The target is human Ras GTPase-activating protein 1.

Target sequence: GSSGSSGRRVRAILPYTKVPDTDEISFLKGDMFIVHNELEDGWMWVTNLRTDEQGLIVEDLVEEVSGPSSG

Starting binder sequence: SMSPRELAEAKEEITILMNFMLMVKRKEPDNPEVNRLILLAAAVQMGELSDEEIERLLRELRRFREENPGYYEEFMRELERRMRRRRERQ

Structure prediction before any mutation:
């Protein structure tokens, strides 16, 4: 079971500038996020670990961080 | 040869159109033209394109929008919903 799992890490593979006046956050390529929730349409509620901003990002611009500790 | 104002305006429009293309990517995830346009829009944000390349990209993005009015209408409805939701939160 992976749906609704919190604490996942993802990393931006492309930069993104939020649409003004939305709950989205902007980010740079390489930024790391903690995923708190996943919505049904490919949006995720996250915290950007560099900026401490919290908001929505699209899953299409990130990749899961494969931790060796789960090995 | 864009003025600084023209360049800023072009970059802002490309940002909006990148958002539109991300919606299109969800509908057509294997469309290579959509993927290419998204990568080029990101390159603008990273400062990796010349003024001429930015102008060309903007024309390509606008053409895609014009060729896909149904997708763009859907994008505008979604965008309005997101903006209205934020306003109501305040």

All structures and binding outcomes described here are computed predictions rather than measurements.

## Trial 1: positions 22, 78 and 79

The binder receives L22->P, E78->D and L79->R. In its first helix, L22 rests against target Y16 and L61; in its fourth, E78 lies near the like-charged target D41, and L79 contacts target V19. With these changes, the binder is expected to bind less tightly. No reliable bound arrangement emerges, and the starting design remains the running best. Proline may disrupt the helix, and arginine may suit valine poorly, but their effects cannot be separated.

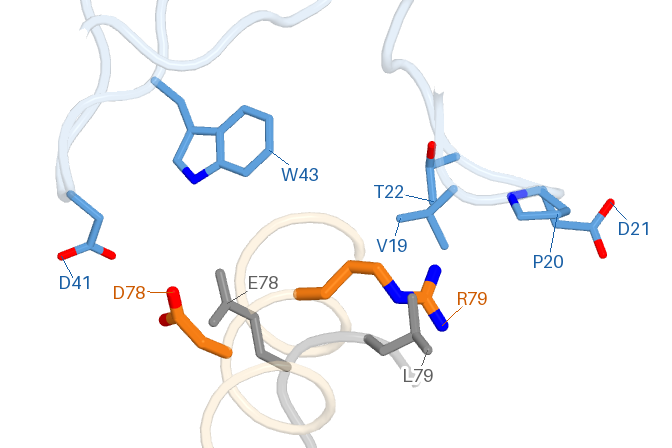
L79->R and E78->D near target V19, D41 and W43, with old side chains gray, new ones orange and target residues blue. These views use one predicted model apiece and draw its polar contacts as dashes; the text follows the consensus of the predictions, so the two can differ.

## Trial 2: position 46

M46->D replaces a methionine in the binder's second helix that touches target P15. In simulations of the complex, the variant is predicted to bind about as favorably as the running best and is not kept. Aspartate still reaches P15, suggesting that this contact does not require a long hydrophobic side chain.

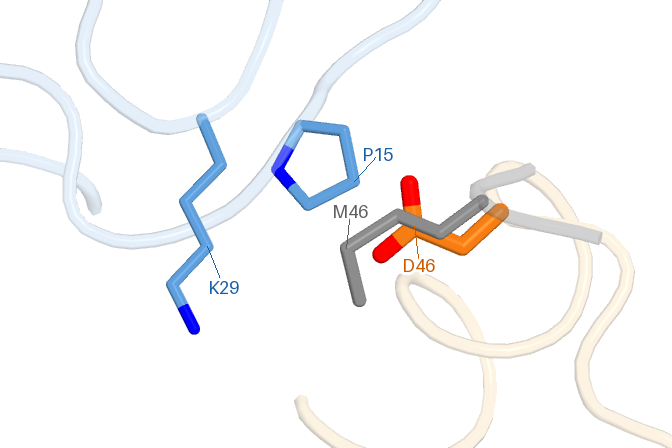
M46->D beside target P15 and K29.

## Trial 3: positions 46, 82 and 83

The changes are M46->A, R82->Q and M83->L. Binder M46 touches target P15, R82 forms a salt bridge with target E24 and lies against W43, and M83 contacts target D21. The predicted effect is a looser hold on the target, so none is kept. The complex cannot be modelled with confidence. Losing the charge and reach of R82 is one possible cause among the three changes.

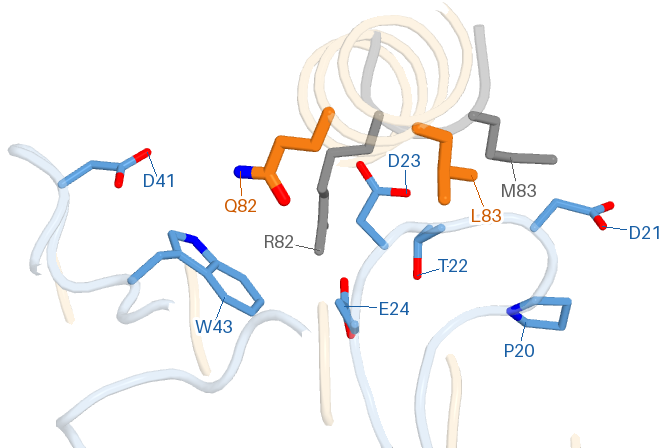
R82->Q and M83->L, laid onto the earlier design's pose, near target D21, E24 and W43.

## Trial 4: position 18

M18->Q puts a polar amide in the binder's first helix, where methionine meets target L61. With this change, the binder is expected to bind about as tightly, and the running best stands. Glutamine only grazes target P15 and Y16, while binder Q45 gains contact with P15. The methionine's contact with L61 appears dispensable.

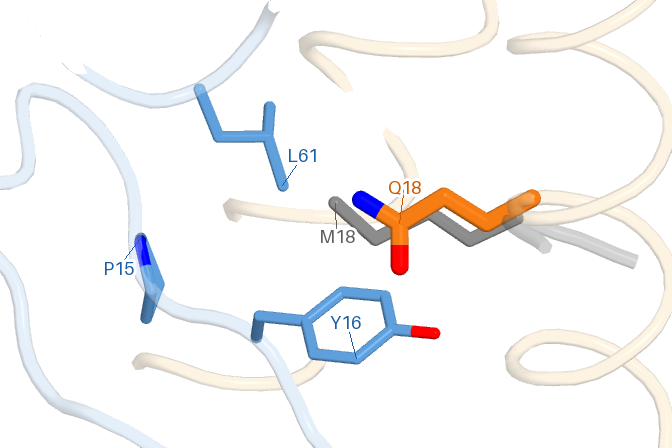
M18->Q near target P15, Y16 and L61.

## Trial 5: position 86

R86->F alters the binder's fourth helix, where arginine lies against target D21 and T22 and forms a salt bridge with D21, close to the positively charged target K18. In simulations, the variant is predicted to bind more favorably and becomes the running best.

The phenylalanine ring lies along target D21, T22 and D23. Elsewhere, binder I16 now meets target V19, and binder Q45 meets target P15. Broader packing and relief of repulsion from K18 probably outweigh the lost salt bridge. Even an acidic loop offers backbone and side-chain carbons for a ring to rest on.

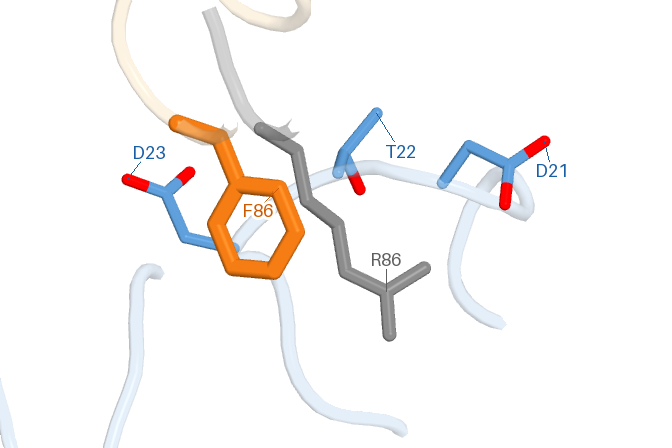
R86->F beside target D21, T22 and D23.

## Trial 6: positions 18, 45 and 46

This trial combines M18->F, Q45->H and M46->E. Binder M18 now only brushes target P15, Y16 and L61, and M46 touches target P15 and K29. Binder Q45 lies against target P15 and Y16, with hydrogen bonds to T17 and the backbone of Y16. The modelled hold on the target is looser, and the changes are discarded.

F18 settles against target Y16 and L61, and E46 retains P15 but not K29. H45 keeps P15 and the bond to T17 but loses both its packing and its backbone bond with Y16. A rigid ring may be unable to reproduce glutamine's bonding geometry, although the change is not tested alone.

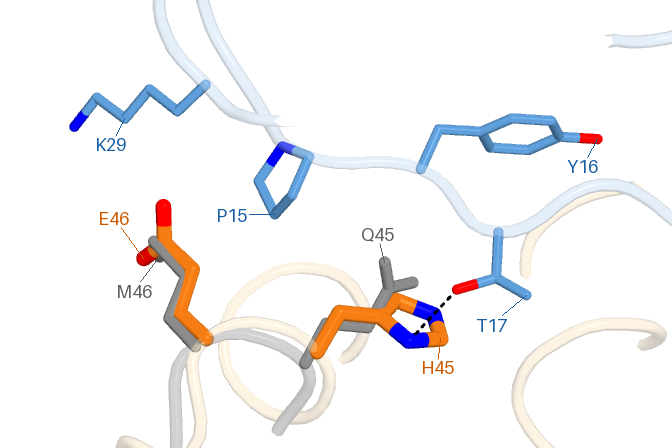
Q45->H and M46->E near target P15, Y16, T17 and K29.

## Trial 7: positions 83, 86 and 87

M83->E, F86->R and R87->E all fall in the binder's fourth helix. M83 touches target D21, F86 covers target D21 to D23, and R87 has no lasting contact. With these changes, the binder is expected to bind much less tightly, and they are dropped. No dependable pose is found. The new glutamates probably repel the acidic loop, compounding the loss of the ring.

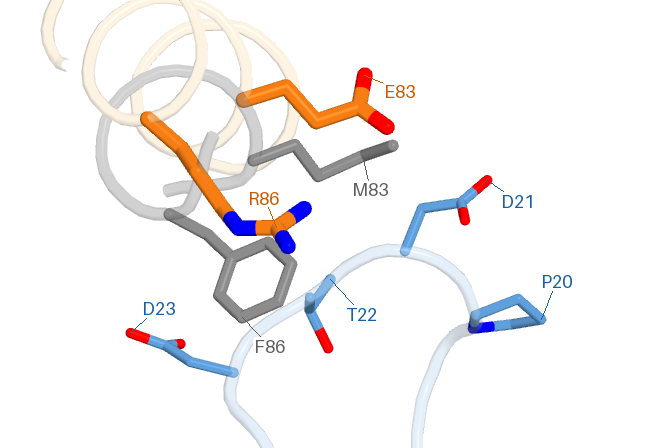
F86->R and M83->E, laid onto the earlier design's pose, near target D21, T22 and D23.

## Trial 8: position 46

M46->E is now made alone, at the binder residue touching target P15 and K29. The simulated variant is predicted to bind about as favorably as the running best and is not adopted. Glutamate retains P15 but forms no salt bridge with K29, and binder I16 loses contact with target V19. This tolerance suggests that the setback in trial 6 comes from position 18 or 45.

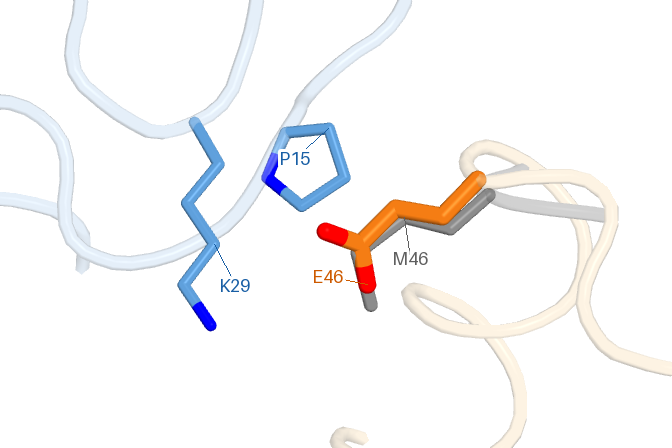
M46->E beside target P15 and K29.

## Trial 9: position 19

N19->S shortens a residue in the binder's first helix that forms a hydrogen bond with target Y16 and contacts target V19. The predicted hold on the target is much tighter, making this variant the running best.

Serine only skims target Y16, V19 and E24, while binder M18 comes to rest on Y16. These contacts alone do not explain so large a gain. Asparagine may crowd the site, or its bond may not repay the cost of removing water from its amide.

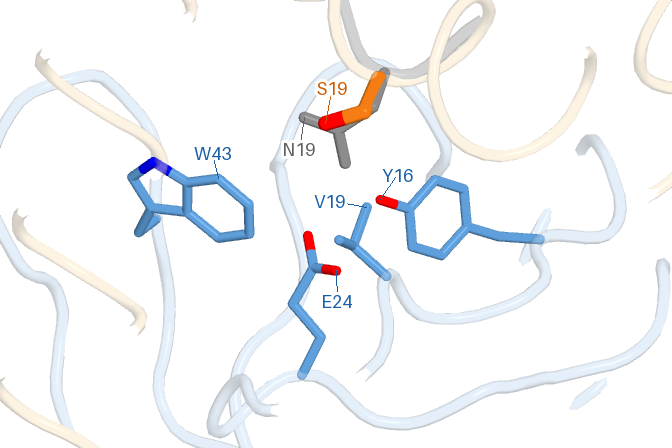
N19->S near target Y16, V19, E24 and W43.

## Trial 10: position 44

V44->E adds a charge in the binder's second helix, at a residue with no persistent target contact. With this change, the binder is expected to bind about as tightly, so valine stays. Glutamate likewise finds no partner, presumably because it lies outside the interface.

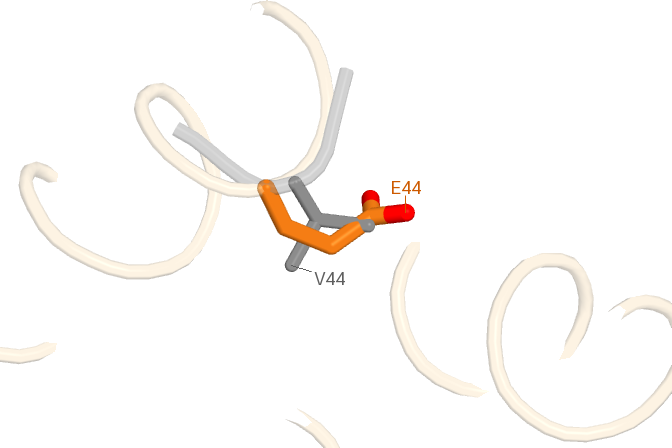
V44->E, with no target residue close enough to be drawn.

## Trial 11: positions 15, 76 and 86

The changes are T15->A, M76->E and F86->R. Binder T15 contacts target T17, M76 makes no regular contact, and F86 lies along target D21 to D23. In simulations, the variant is predicted to bind less favorably than the running best, which is retained.

A15 still touches T17, E76 has no partner, and R86 spans the same loop, adding a backbone hydrogen bond to D23. Binder S19 bonds to target Y16 and binder R89 reaches target W45, but binder I16 and M18 lose their packing on target V19 and Y16, respectively. The result agrees with trial 5 in favoring phenylalanine, though the other changes may contribute.

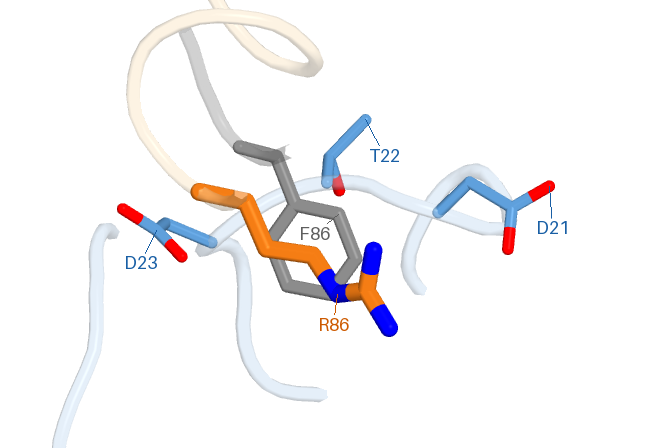
F86->R beside target D21, T22 and D23.

## Trial 12: position 4

P4->A replaces a proline near the start of the binder's first helix that does not engage the target. The predicted hold is neither appreciably tighter nor looser, and the change is not kept. Alanine also makes no stable contact, which likely explains the indifference.

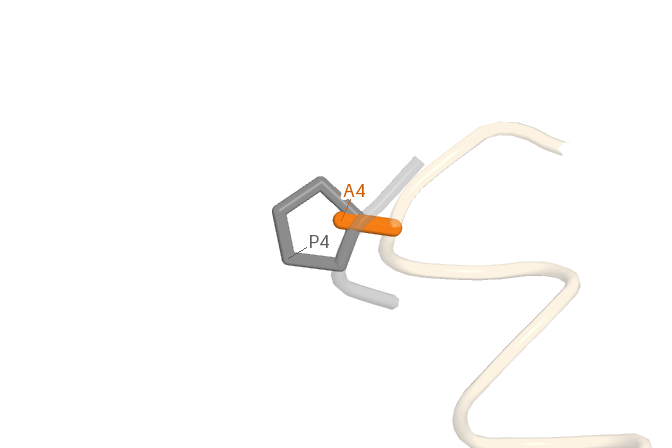
P4->A, with no target residue near enough to be shown.

## Trial 13: positions 22, 45 and 82

This trial joins L22->V, Q45->R and R82->G. Binder L22 rests on target Y16 and L61, Q45 forms hydrogen bonds with target Y16 and T17, and R82 engages target E24 and W43. With these changes, the binder is expected to bind far less tightly, and all are set aside.

No trustworthy pose remains. Each change offers a plausible cause: valine has less reach than leucine, arginine may not fit the glutamine's bonding site, and glycine removes a side chain while destabilizing the helix.

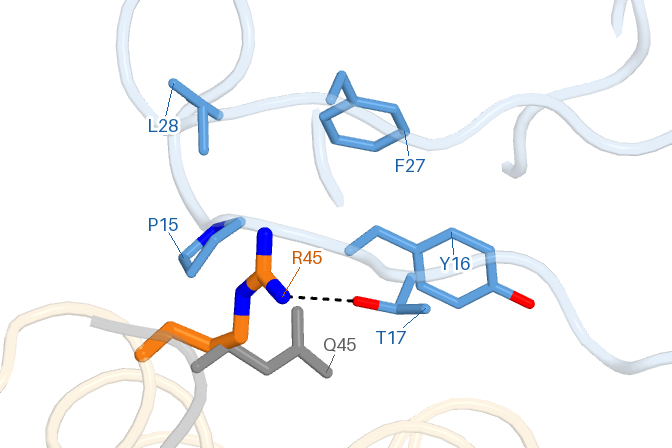
Q45->R near target P15, Y16 and T17.

## Trial 14: position 89

R89->G removes the binder side chain that forms a salt bridge with target D23. In simulations, the variant is predicted to bind about as favorably as the running best, so arginine stays. Glycine makes no sustained contact, suggesting that this bridge, at the probably mobile end of the chain, contributes little.

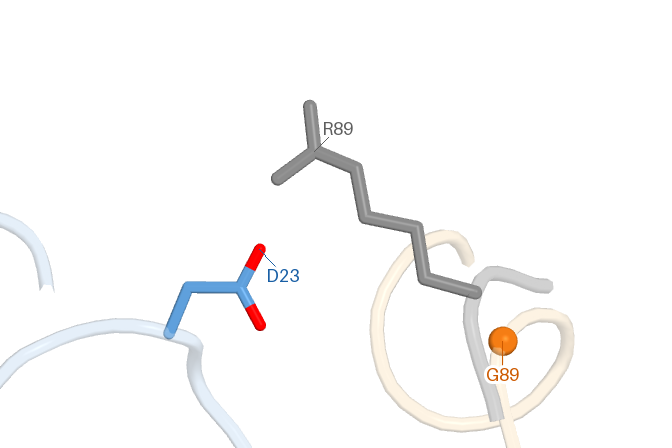
R89->G near target D23.

## Trial 15: positions 4, 15 and 46

The binder receives P4->A, T15->I and M46->E. P4 lies away from the target, T15 touches target T17, and M46 touches target P15. The modelled hold is tighter, and all three changes pass into the running best.

I15 keeps T17 and extends to target V19, E46 retains P15, and A4 remains out of contact. Binder R87 also gains a salt bridge with target D21. Since P4->A and M46->E each make little difference alone, the larger hydrophobic surface of isoleucine is the likeliest source of the gain, although no variant isolates it.

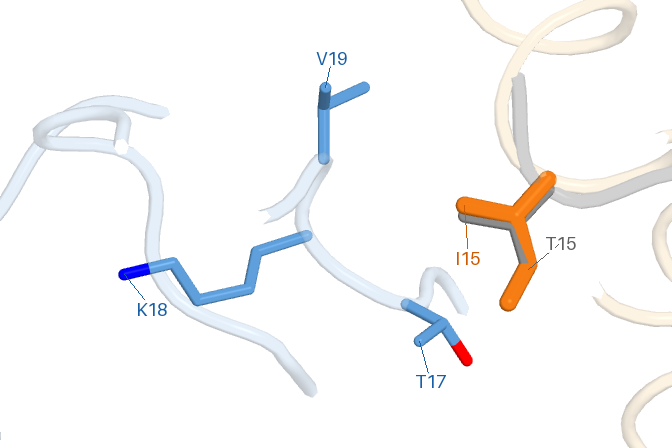
T15->I beside target T17, K18 and V19.

## Trial 16: positions 42, 82 and 83

The changes are A42->G, R82->K and M83->L. In the binder's second helix, A42 sits against target L14 and P15; in its fourth, R82 lies on target W43 and M83 on target D21. With these changes, the binder is expected to bind much less tightly, and the running best stands.

G42 hardly reaches L14 or P15. K82 contacts target T22 and W43 and pairs with E24, while L83 retains D21. Elsewhere, the salt bridges from binder R26 to target D60 and from binder R87 to target D21 disappear, as does binder L79's contact with target V19. Losing alanine's methyl group may unsettle the whole fit, but the other changes cannot be excluded.

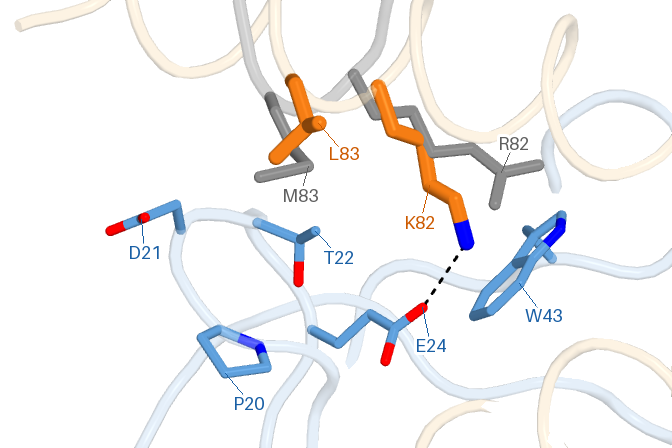
R82->K and M83->L near target D21, T22, E24 and W43.

## Trial 17: positions 42, 82 and 87

A42->G is combined with R82->L and R87->K. Binder A42 contacts target L14 and P15, R82 rests on target W43, and R87 pairs with target D21. In simulations, the variant is predicted to bind far less favorably than the running best and is not kept.

G42 only brushes P15, L82 touches target T22 and W43, and K87 loses the salt bridge. Binder S19 gains a hydrogen bond to target Y16, while binder I16 leaves target V19. This trial and the previous one both remove A42 and R82, so either loss, or both, could be responsible.

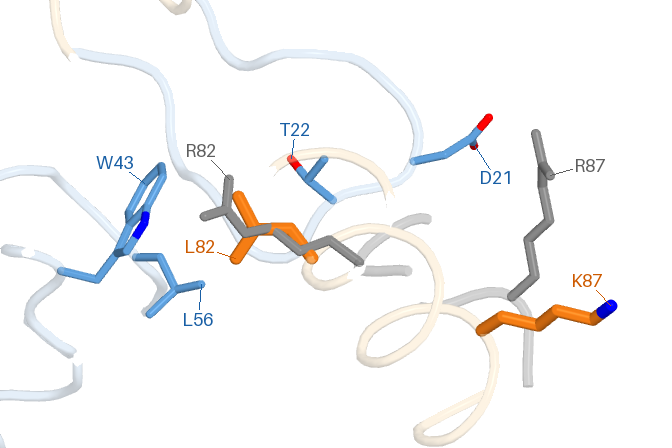
R82->L and R87->K near target D21, T22 and W43.

## The resulting design

The best design overall comes from trial 15 and carries P4->A, T15->I, N19->S, M46->E and R86->F. It is predicted to bind far more favorably than the starting design, with a confidently modelled interface.

Final binder sequence: SMSARELAEAKEEIIILMSFMLMVKRKEPDNPEVNRLILLAAAVQEGELSDEEIERLLRELRRFREENPGYYEEFMRELERRMRRFRERQ

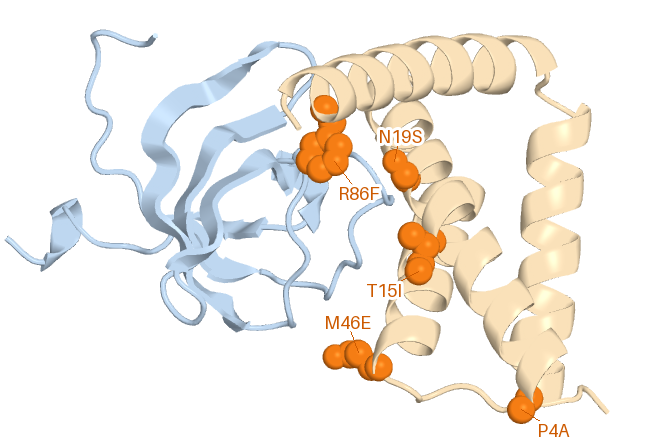
The whole final complex, with the target pale blue, the binder pale orange and the side chains that differ from the start as orange spheres.

## What the target wants from a binder

The predictions favor close packing along the target loop from L14 to D23. The clearest preferences are for a small serine rather than asparagine at binder position 19, beside target Y16 and V19, and for phenylalanine rather than arginine at 86, over target D21 to D23. Isoleucine at 15 probably helps by reaching target V19.

Around these, the favored design keeps hydrophobic binder side chains at 16 and 79 against target V19, at 22 against target Y16 and L61, and at 39 and 42 against target L14. Binder Q45 supplies hydrogen bonds to target T17, R82 covers target W43, and R26 and R87 pair with target D60 and D21. Every variant replacing L22, A42, Q45 or R82 is predicted to bind less well, though always alongside other changes.

Binder positions 4, 18, 44, 46 and 89 tolerate the single changes tried. With the same caution about combined changes, the predictions argue against proline or glycine within the contacting stretches of helix, ring-shaped or longer replacements for Q45, and acidic side chains facing target D21 to E24.